Side-chain substitutions in a minibinder against a Sphingomonadales protein

The target was a Sphingomonadales protein annotated as "twin-arginine translocation pathway signal", possibly represented here by a single domain.

Target sequence: MATPLRVAAQASGLSEYERRVVGIAMRERDRVGAMLARPDVVAIADFSKPSHDARLHFVDMVGGSVRSHLVAHGRGSDPAHVGWLKQFSNSVGSFATSRGAYLTAGQYEGKYGASMRLRGLDLDNSNAFDRAIVMHPAWYAAPDMLAKFGKLGRSEGCFAMAPEDFSLVLGHLGAGRLLYADRISEA

Starting minibinder, 68 residues: SREATKAYIRMLQRDLAIYKEMLAEVNRQIANTGDGYIKDKLKNKRKIILEWMKDTIEQLKKAFKKLQ

Predicted starting complex, target first:
């Protein structure tokens, strides 16, 4: 499993950044382990990048490809709305994005349309259920926001994607997949 | 710095002006839409715009106090 992905990533000429994303995906997949009913695709949300970058990465753990999309962060994480996440929070009522590993837990119909429930797997996102943190489509996460503001709109802590992108993603997502949110640029 | 705060205020004022235009448009759309799913989506969009305006006004108040 990991060996074909590592070989494919190196052979495909993935960027240095994308190889780092794949490395984090492998680490977190292995850490979470048997809880992942669907370990073949891992999502990585890199909040070291601004909202105008395609910072949500879906890693095909078998074939080694990376597909990237825009994703909004919570308004409690960016109260100045500068387009950069300034802080994570797990607090109920913070409206902030929480860092850590999430398990996708089933599709449902929400106020934005078809959405994906999330279960927090780490102390830093243990309140995700009580906070109703989900993946959902949102008009304010679409690329036309970049033309108008240079940044996406903000959610109340959920992982909001452009409706067109999320429709495609949702078709492959299912329950039991890993979403890991963190800052992965480094030092 | 004082100049960084002024630049931030200009950004917030620009954003607030855009939000006001968006609010006027969504209100027109709501007025012209019958009850149902589409109108409910428009009302949710309006709620979000209003929350952003509230946040922006709060940030403007804080930023002006820093200049005093």
């Amino acid at each position: 499993m990991a060996t074909p992905l590592r070989v494919a990533a190196q052979a495909s000429g993935l960027s240095e950044y994308e190889r780092r994303v794949v490395g984090i995906a492998m680490r977190e997949r292995d850490r979470v382990g048997a809880m992942l009913a669907r370990p073949d695709v891992v999502a990585i949300a890199d909040f070291s990048k601004p909202s105008h970058d395609a910072r949500l990465h879906f890693v095909d753990m078998v074939g080694g490809s990376v597909r990237s999309h825009l994703v909004a962060h919570g308004r409690g994480s960016d109260p100045a709305h500068v387009g950069w996440l300034k802080q994570f929070s797990n607090s109920v009522g913070s409206f902030a994005t929480s860092r850590g590993a999430y398990l996708t837990a089933g599709q449902y119909e929400g106020k934005y349309g078809a959405s994906m429930r999330l279960r927090g797997l780490d102390l830093d996102n243990s309140n995700a259920f009580d906070r109703a943190i989900v993946m959902h489509p949102a008009w304010y996460a679409a690329p036309d926001m970049l033309a108008k503001f240079g940044k996406l709109g903000r959610s109340e802590g959920c992982f909001a994607m452009a409706p067109e992108d999320f429709s495609l993603v949702l078709g492959h997502l299912g329950a039991g997949r890993l979403l890991y949110a963190d800052r992965i640029s480094e030092a | 710095s004082r100049e960084a705060t002024k630049a931030y205020i200009r950004m917030l004022q620009r954003d607030l002006a855009i939000y006001k235009e968006m609010l006027a448009e969504v209100n027109r759309q709501i007025a012209n839409t019958g009850d149902g799913y589409i109108k409910d989506k428009l009302k949710n969009k309006r709620k979000i715009i209003l929350e952003w305006m509230k946040d922006t006004i709060e940030q403007l108040k804080k930023a002006f106090k820093k200049l005093q």

The site on the target comprised R75, W139, Y140, M145, K148 and F149 in helices, and P79, A80, H81, V82, K111, Y112, G113, K151, G153 and R154 in loops. The binder faced it with two helices, and all substitutions were made in the binder. Every structure and outcome described here was a computed prediction, not a laboratory measurement. Each candidate was compared with its parent sequence, the best design up to that point.

(1) D55E+Q59L, both in helix 2, was predicted to bind far better than the start and became the parent sequence. E55 kept the salt bridge to target R154 but not the one to R75. L59 lay against target A80, as glutamine had. Binder Y8 gained contact with target V82, while I48 and I49 loosened from target Y140 and W139, respectively. Leucine plausibly suited the nonpolar alanine better, although neither substitution was tested alone.

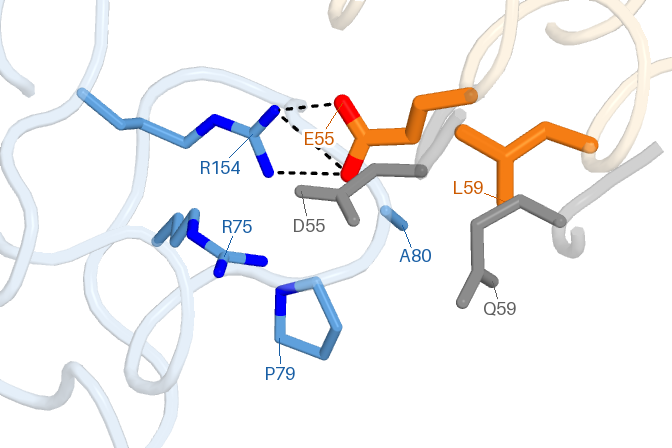
D55E+Q59L near target R75, P79, A80 and R154, with old side chains in gray, new ones in orange and target residues in blue. The close-ups each come from a single predicted structure, whose polar contacts are dashed; the discussion ignores those that don't recur across predictions.

(2) E51M, in helix 2, was predicted to boost binding and was carried forward. The glutamate had made no stable contact, whereas methionine rested against target R75. A flexible nonpolar side chain can pack along the hydrocarbon part of an arginine, which may explain the gain.

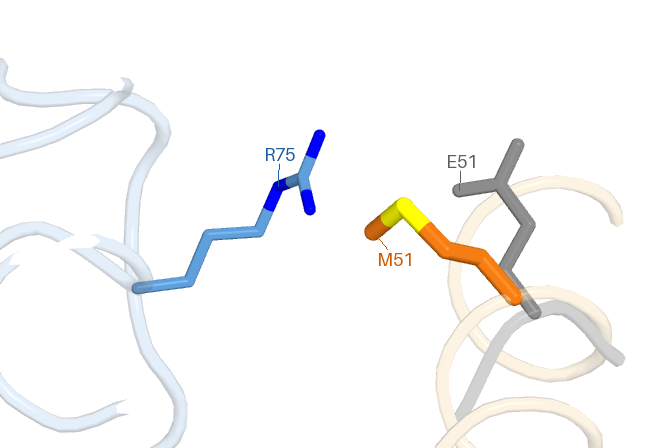
E51M beside target R75.

(3) With I48V+L59M in helix 2, predicted affinity was lower, and the parent sequence was retained. V48 still met target W139 and M59 still met A80, but binder Y8 lost target V82 and binder M51 lost R75. Altered packing may have disturbed these other contacts, though the effect could not be assigned to either substitution.

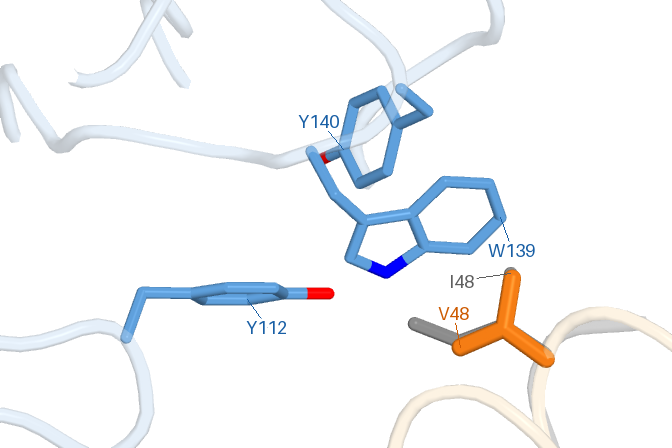
I48V with target Y112, W139 and Y140.

(4) D15K+I48T was predicted to bind far worse and was dropped. No reliable bound arrangement emerged. In the parent sequence, D15 of helix 1 had touched target F149 and paired with K151, while I48 of helix 2 had packed against W139. Charge repulsion between lysines and a polar threonine beside the aromatic ring were both possible causes.

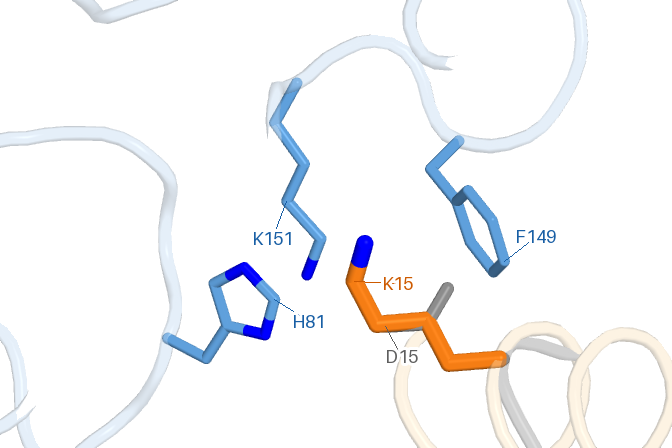
D15K overlaid on the parent pose, with target H81, F149 and K151.

(5) The helix 2 candidate I48Q+W52M+E58R had much lower predicted affinity and was set aside. Its position on the target was uncertain. Binder W52 had packed among target W139, Y140, M145 and G153, and I48 against W139, whereas E58 had lacked a steady partner. Removing the broad indole ring was a likely cost, but the other substitutions could have contributed.

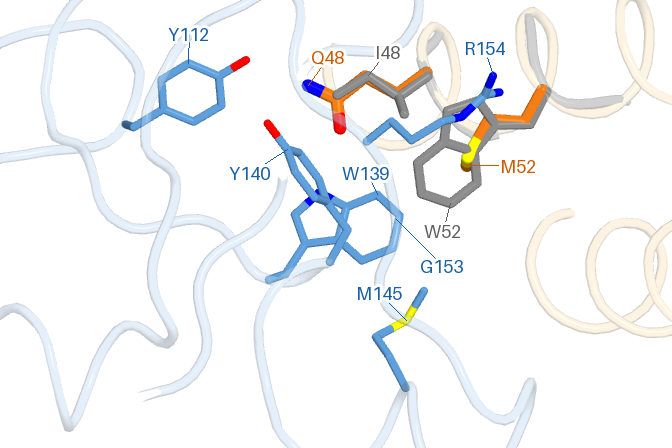
W52M+I48Q overlaid on the parent pose, with target W139, Y140, M145 and G153.

(6) I18W+Y37H was predicted to diminish binding greatly and was not kept. In helix 1, W18 contacted target K148 and F149, as isoleucine had. In helix 2, H37 lost the tyrosine's marginal contact with target G113. The binder also shifted on the target, perhaps to accommodate the bulkier tryptophan.

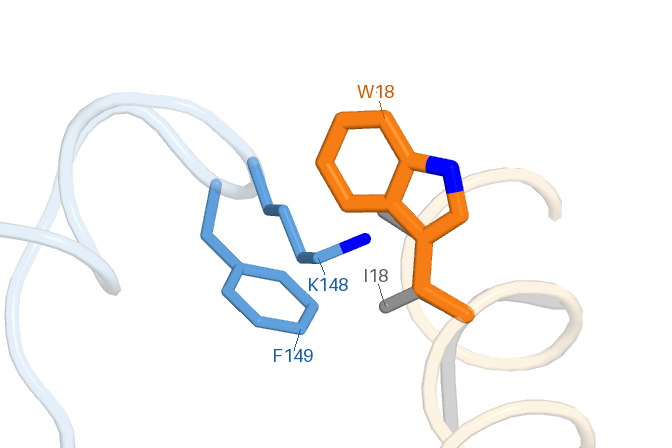
I18W beside target K148 and F149.

(7) For D15I+I49S, predicted affinity was far lower, so the parent sequence stood. The complex could not be modelled with confidence. Isoleucine could not reproduce the salt bridge from D15 to target K151, and serine replaced a helix 2 residue that had only grazed W139. Together with candidate 4, this suggested a need for an acid at position 15, without isolating it.

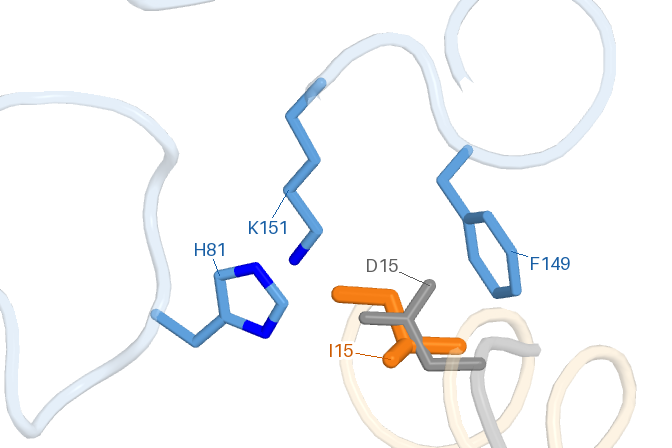
D15I overlaid on the parent pose, with target H81, F149 and K151.

(8) K45Y+M51W, in helix 2, was predicted to bind much worse and was discarded. No dependable pose was obtained. Binder K45 had lain against target W139, and M51 against R75. Rigid aromatic rings may have fitted poorly where one or both flexible chains had been.

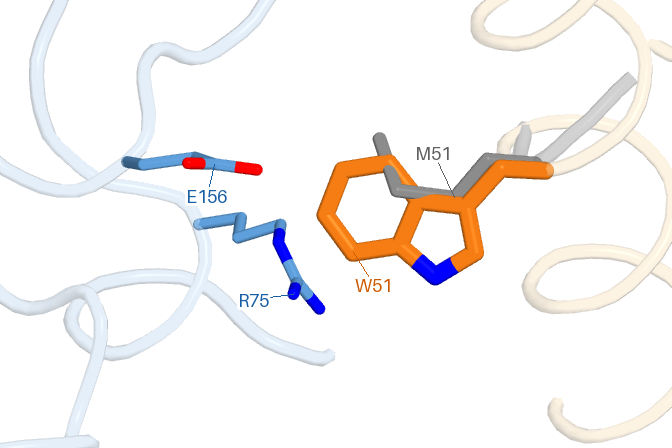
M51W overlaid on the parent pose, with target R75 and E156.

(9) M11Q+M22G, in helix 1, lowered predicted affinity sharply and was rejected. Position 11 exchanged faint contacts with target A80, H81 and K151 for a faint one with F149. Glycine lost the packing of M22 against target W139 and F149, and binder Y8 parted from A80 and V82. Glycine leaves cavities and tends to destabilize helices, making M22G the likelier, though unproven, cause.

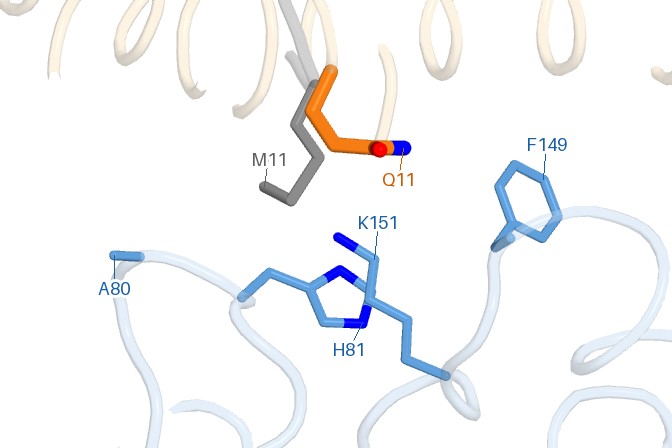
M11Q with target A80, H81, F149 and K151.

(10) E55W alone, in helix 2, was predicted to bind far worse and went no further. The glutamate had formed a salt bridge with target R154, and the variant could not be placed reliably. Loss of the charge, added bulk or both probably accounted for the result.

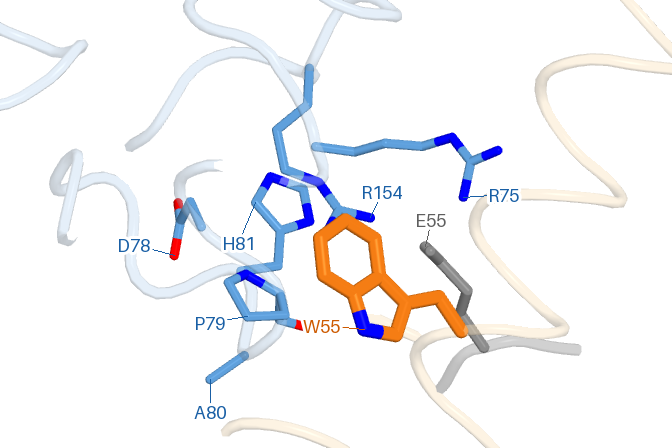
E55W overlaid on the parent pose, with target R75, D78, H81 and R154.

(11) Y19L+K41Q+L59F was predicted to bind better and became the parent sequence. In helix 1, L19 preserved the contact with target F149. In helix 2, Q41 hydrogen-bonded to the backbone of target K111, where lysine had only brushed K111 and Y112, and F59 reached P79 as well as A80. Binder I48 regained target Y140, while W52 traded Y140 and M145 for packing and a hydrogen bond with H81. Any of the three substitutions could have supplied the improvement.

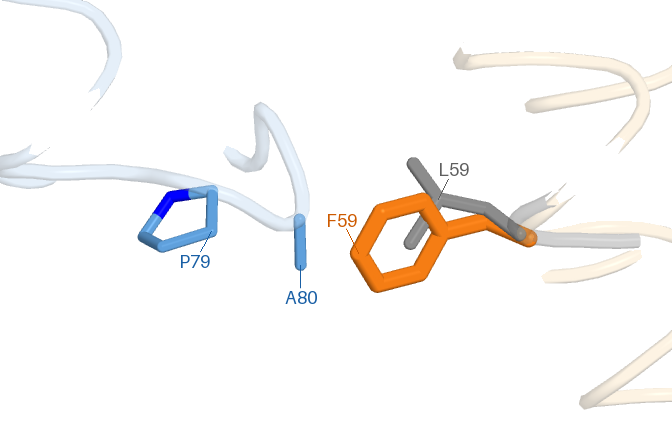
L59F beside target P79 and A80.

(12) I48V, on its own, left predicted affinity essentially unchanged, and the parent sequence was kept. Valine contacted target W139 and Y140 just as isoleucine had, so the extra carbon appeared dispensable. This hinted that L59M had been the liability in candidate 3, although the surrounding sequence had since changed.

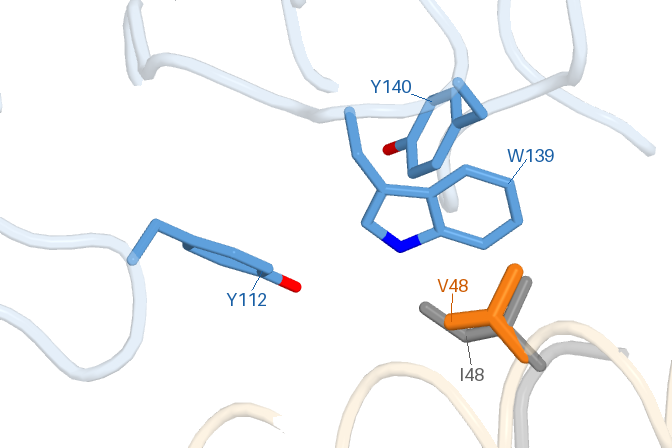
I48V with target Y112, W139 and Y140.

(13) K45W+W52V, in helix 2, was predicted to diminish binding severely and was not adopted. The bound arrangement was unresolved. Binder K45 had packed against target W139, and W52 against H81, W139, F149 and G153. Valine could neither span that surface nor hydrogen-bond to H81, and a ring at position 45 may have added to the cost.

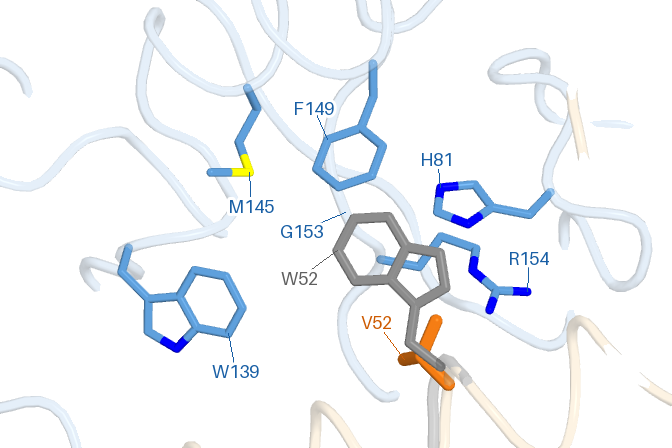
W52V overlaid on the parent pose, with target H81, W139, F149 and G153.

(14) With R14E+L19Y+F59S, predicted affinity was much lower, and the parent sequence remained. E14 in helix 1 lost a slight contact with target F149, S59 lost P79 and A80, and binder Y8 lost both V82 and a hydrogen bond to the A80 backbone. Y19 kept target F149 and hydrogen-bonded to H81, while binder W52 gave up its own bond to H81 and returned to Y140 and M145. Because earlier parents had tolerated Y19, weaker packing on the target loop around A80 seemed the likelier explanation.

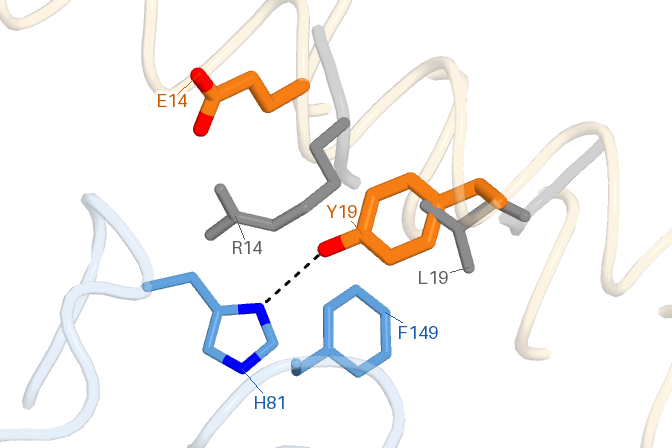
L19Y+R14E with target H81 and F149.

(15) I49Y, in helix 2, was predicted to bind far worse and was dropped. Tyrosine still met target W139, but binder M22 exchanged W139 and F149 for K148, and D15 lost its packing against F149. Although binder W52 gained target M145, the larger ring apparently disturbed the fit of helix 1.

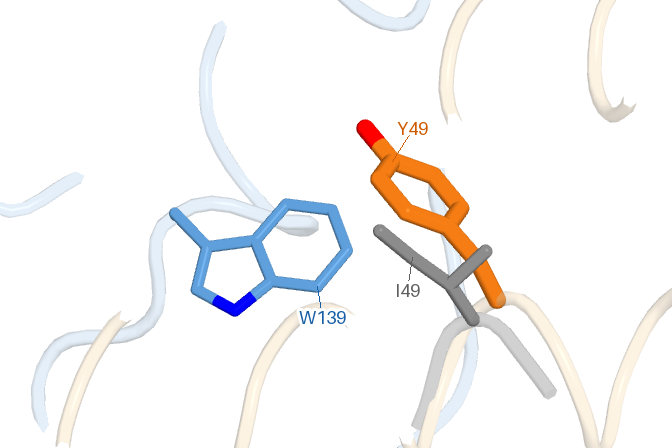
I49Y beside target W139.

(16) I18M+K45L+E55Q gave far lower predicted affinity and was set aside. No trustworthy pose was found. Binder I18 had contacted target K148 and F149, K45 had contacted W139, and E55 had bridged to both R75 and R154 in this parent. Neutral glutamine cannot form salt bridges, a possible cause consistent with candidate 10, but the accompanying substitutions left the matter open.

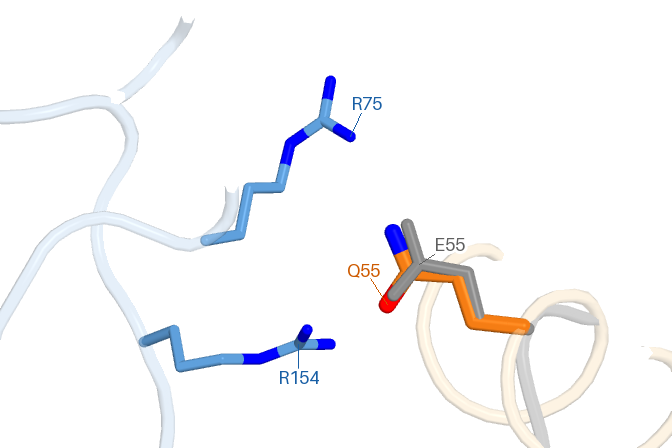
E55Q overlaid on the parent pose, with target R75 and R154.

(17) Y37L+W52M, in helix 2, was predicted to bind much worse and was not retained. L37 lost a glancing contact with target G113. M52 packed against target W139 and Y140 but lacked the tryptophan's contacts with H81, F149 and G153. Binder Y8 also lost target V82, and Q41 lost its bond to K111. These changes pointed toward the missing indole, although W52 was never substituted alone.

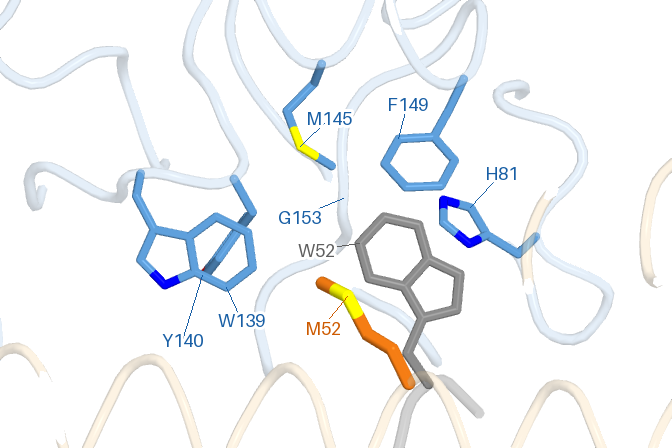
W52M with target H81, W139, Y140, M145, F149 and G153.

The best design overall was candidate 11, which differed from the start by Y19L+K41Q+E51M+D55E+Q59F. It was predicted to bind far better than the start, and its interface was modelled with confidence.

Final sequence: SREATKAYIRMLQRDLAILKEMLAEVNRQIANTGDGYIKDQLKNKRKIILMWMKETIEFLKKAFKKLQ

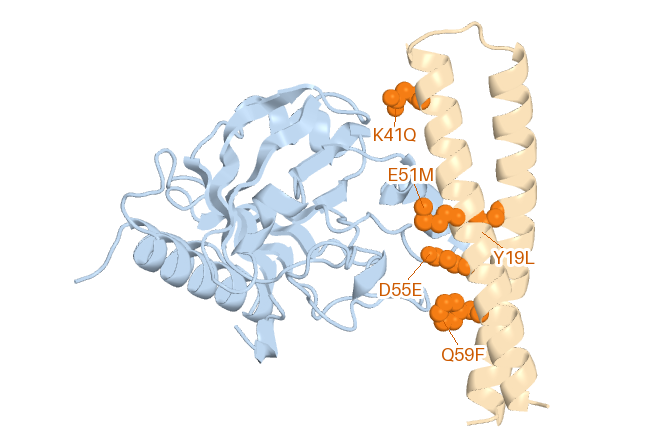
The final complex, with the target in pale blue, the binder in pale orange and side chains that differ from the start as orange spheres.

The predictions favored a binder that covered the target's aromatic patch of W139, Y140 and F149 with I18, L19, M22, I49, the long chain of K45, and isoleucine or valine at position 48. Binder W52 linked this patch to target H81. Acidic side chains at positions 15 and 55 complemented target K151 and the R75 and R154 pair, respectively, while methionine at 51 packed against R75. Binder Y8 and F59 covered the loop around target A80, and Q41 bonded to the K111 backbone.

The clearest substitutions to avoid were I49Y and E55W, each predicted to diminish binding greatly by itself. With less certainty, because the substitutions came in combination, the predictions also disfavored removing the acid at 15, neutralizing 55, shrinking M22, W52 or F59, and placing large rings at 18, 45 or 51.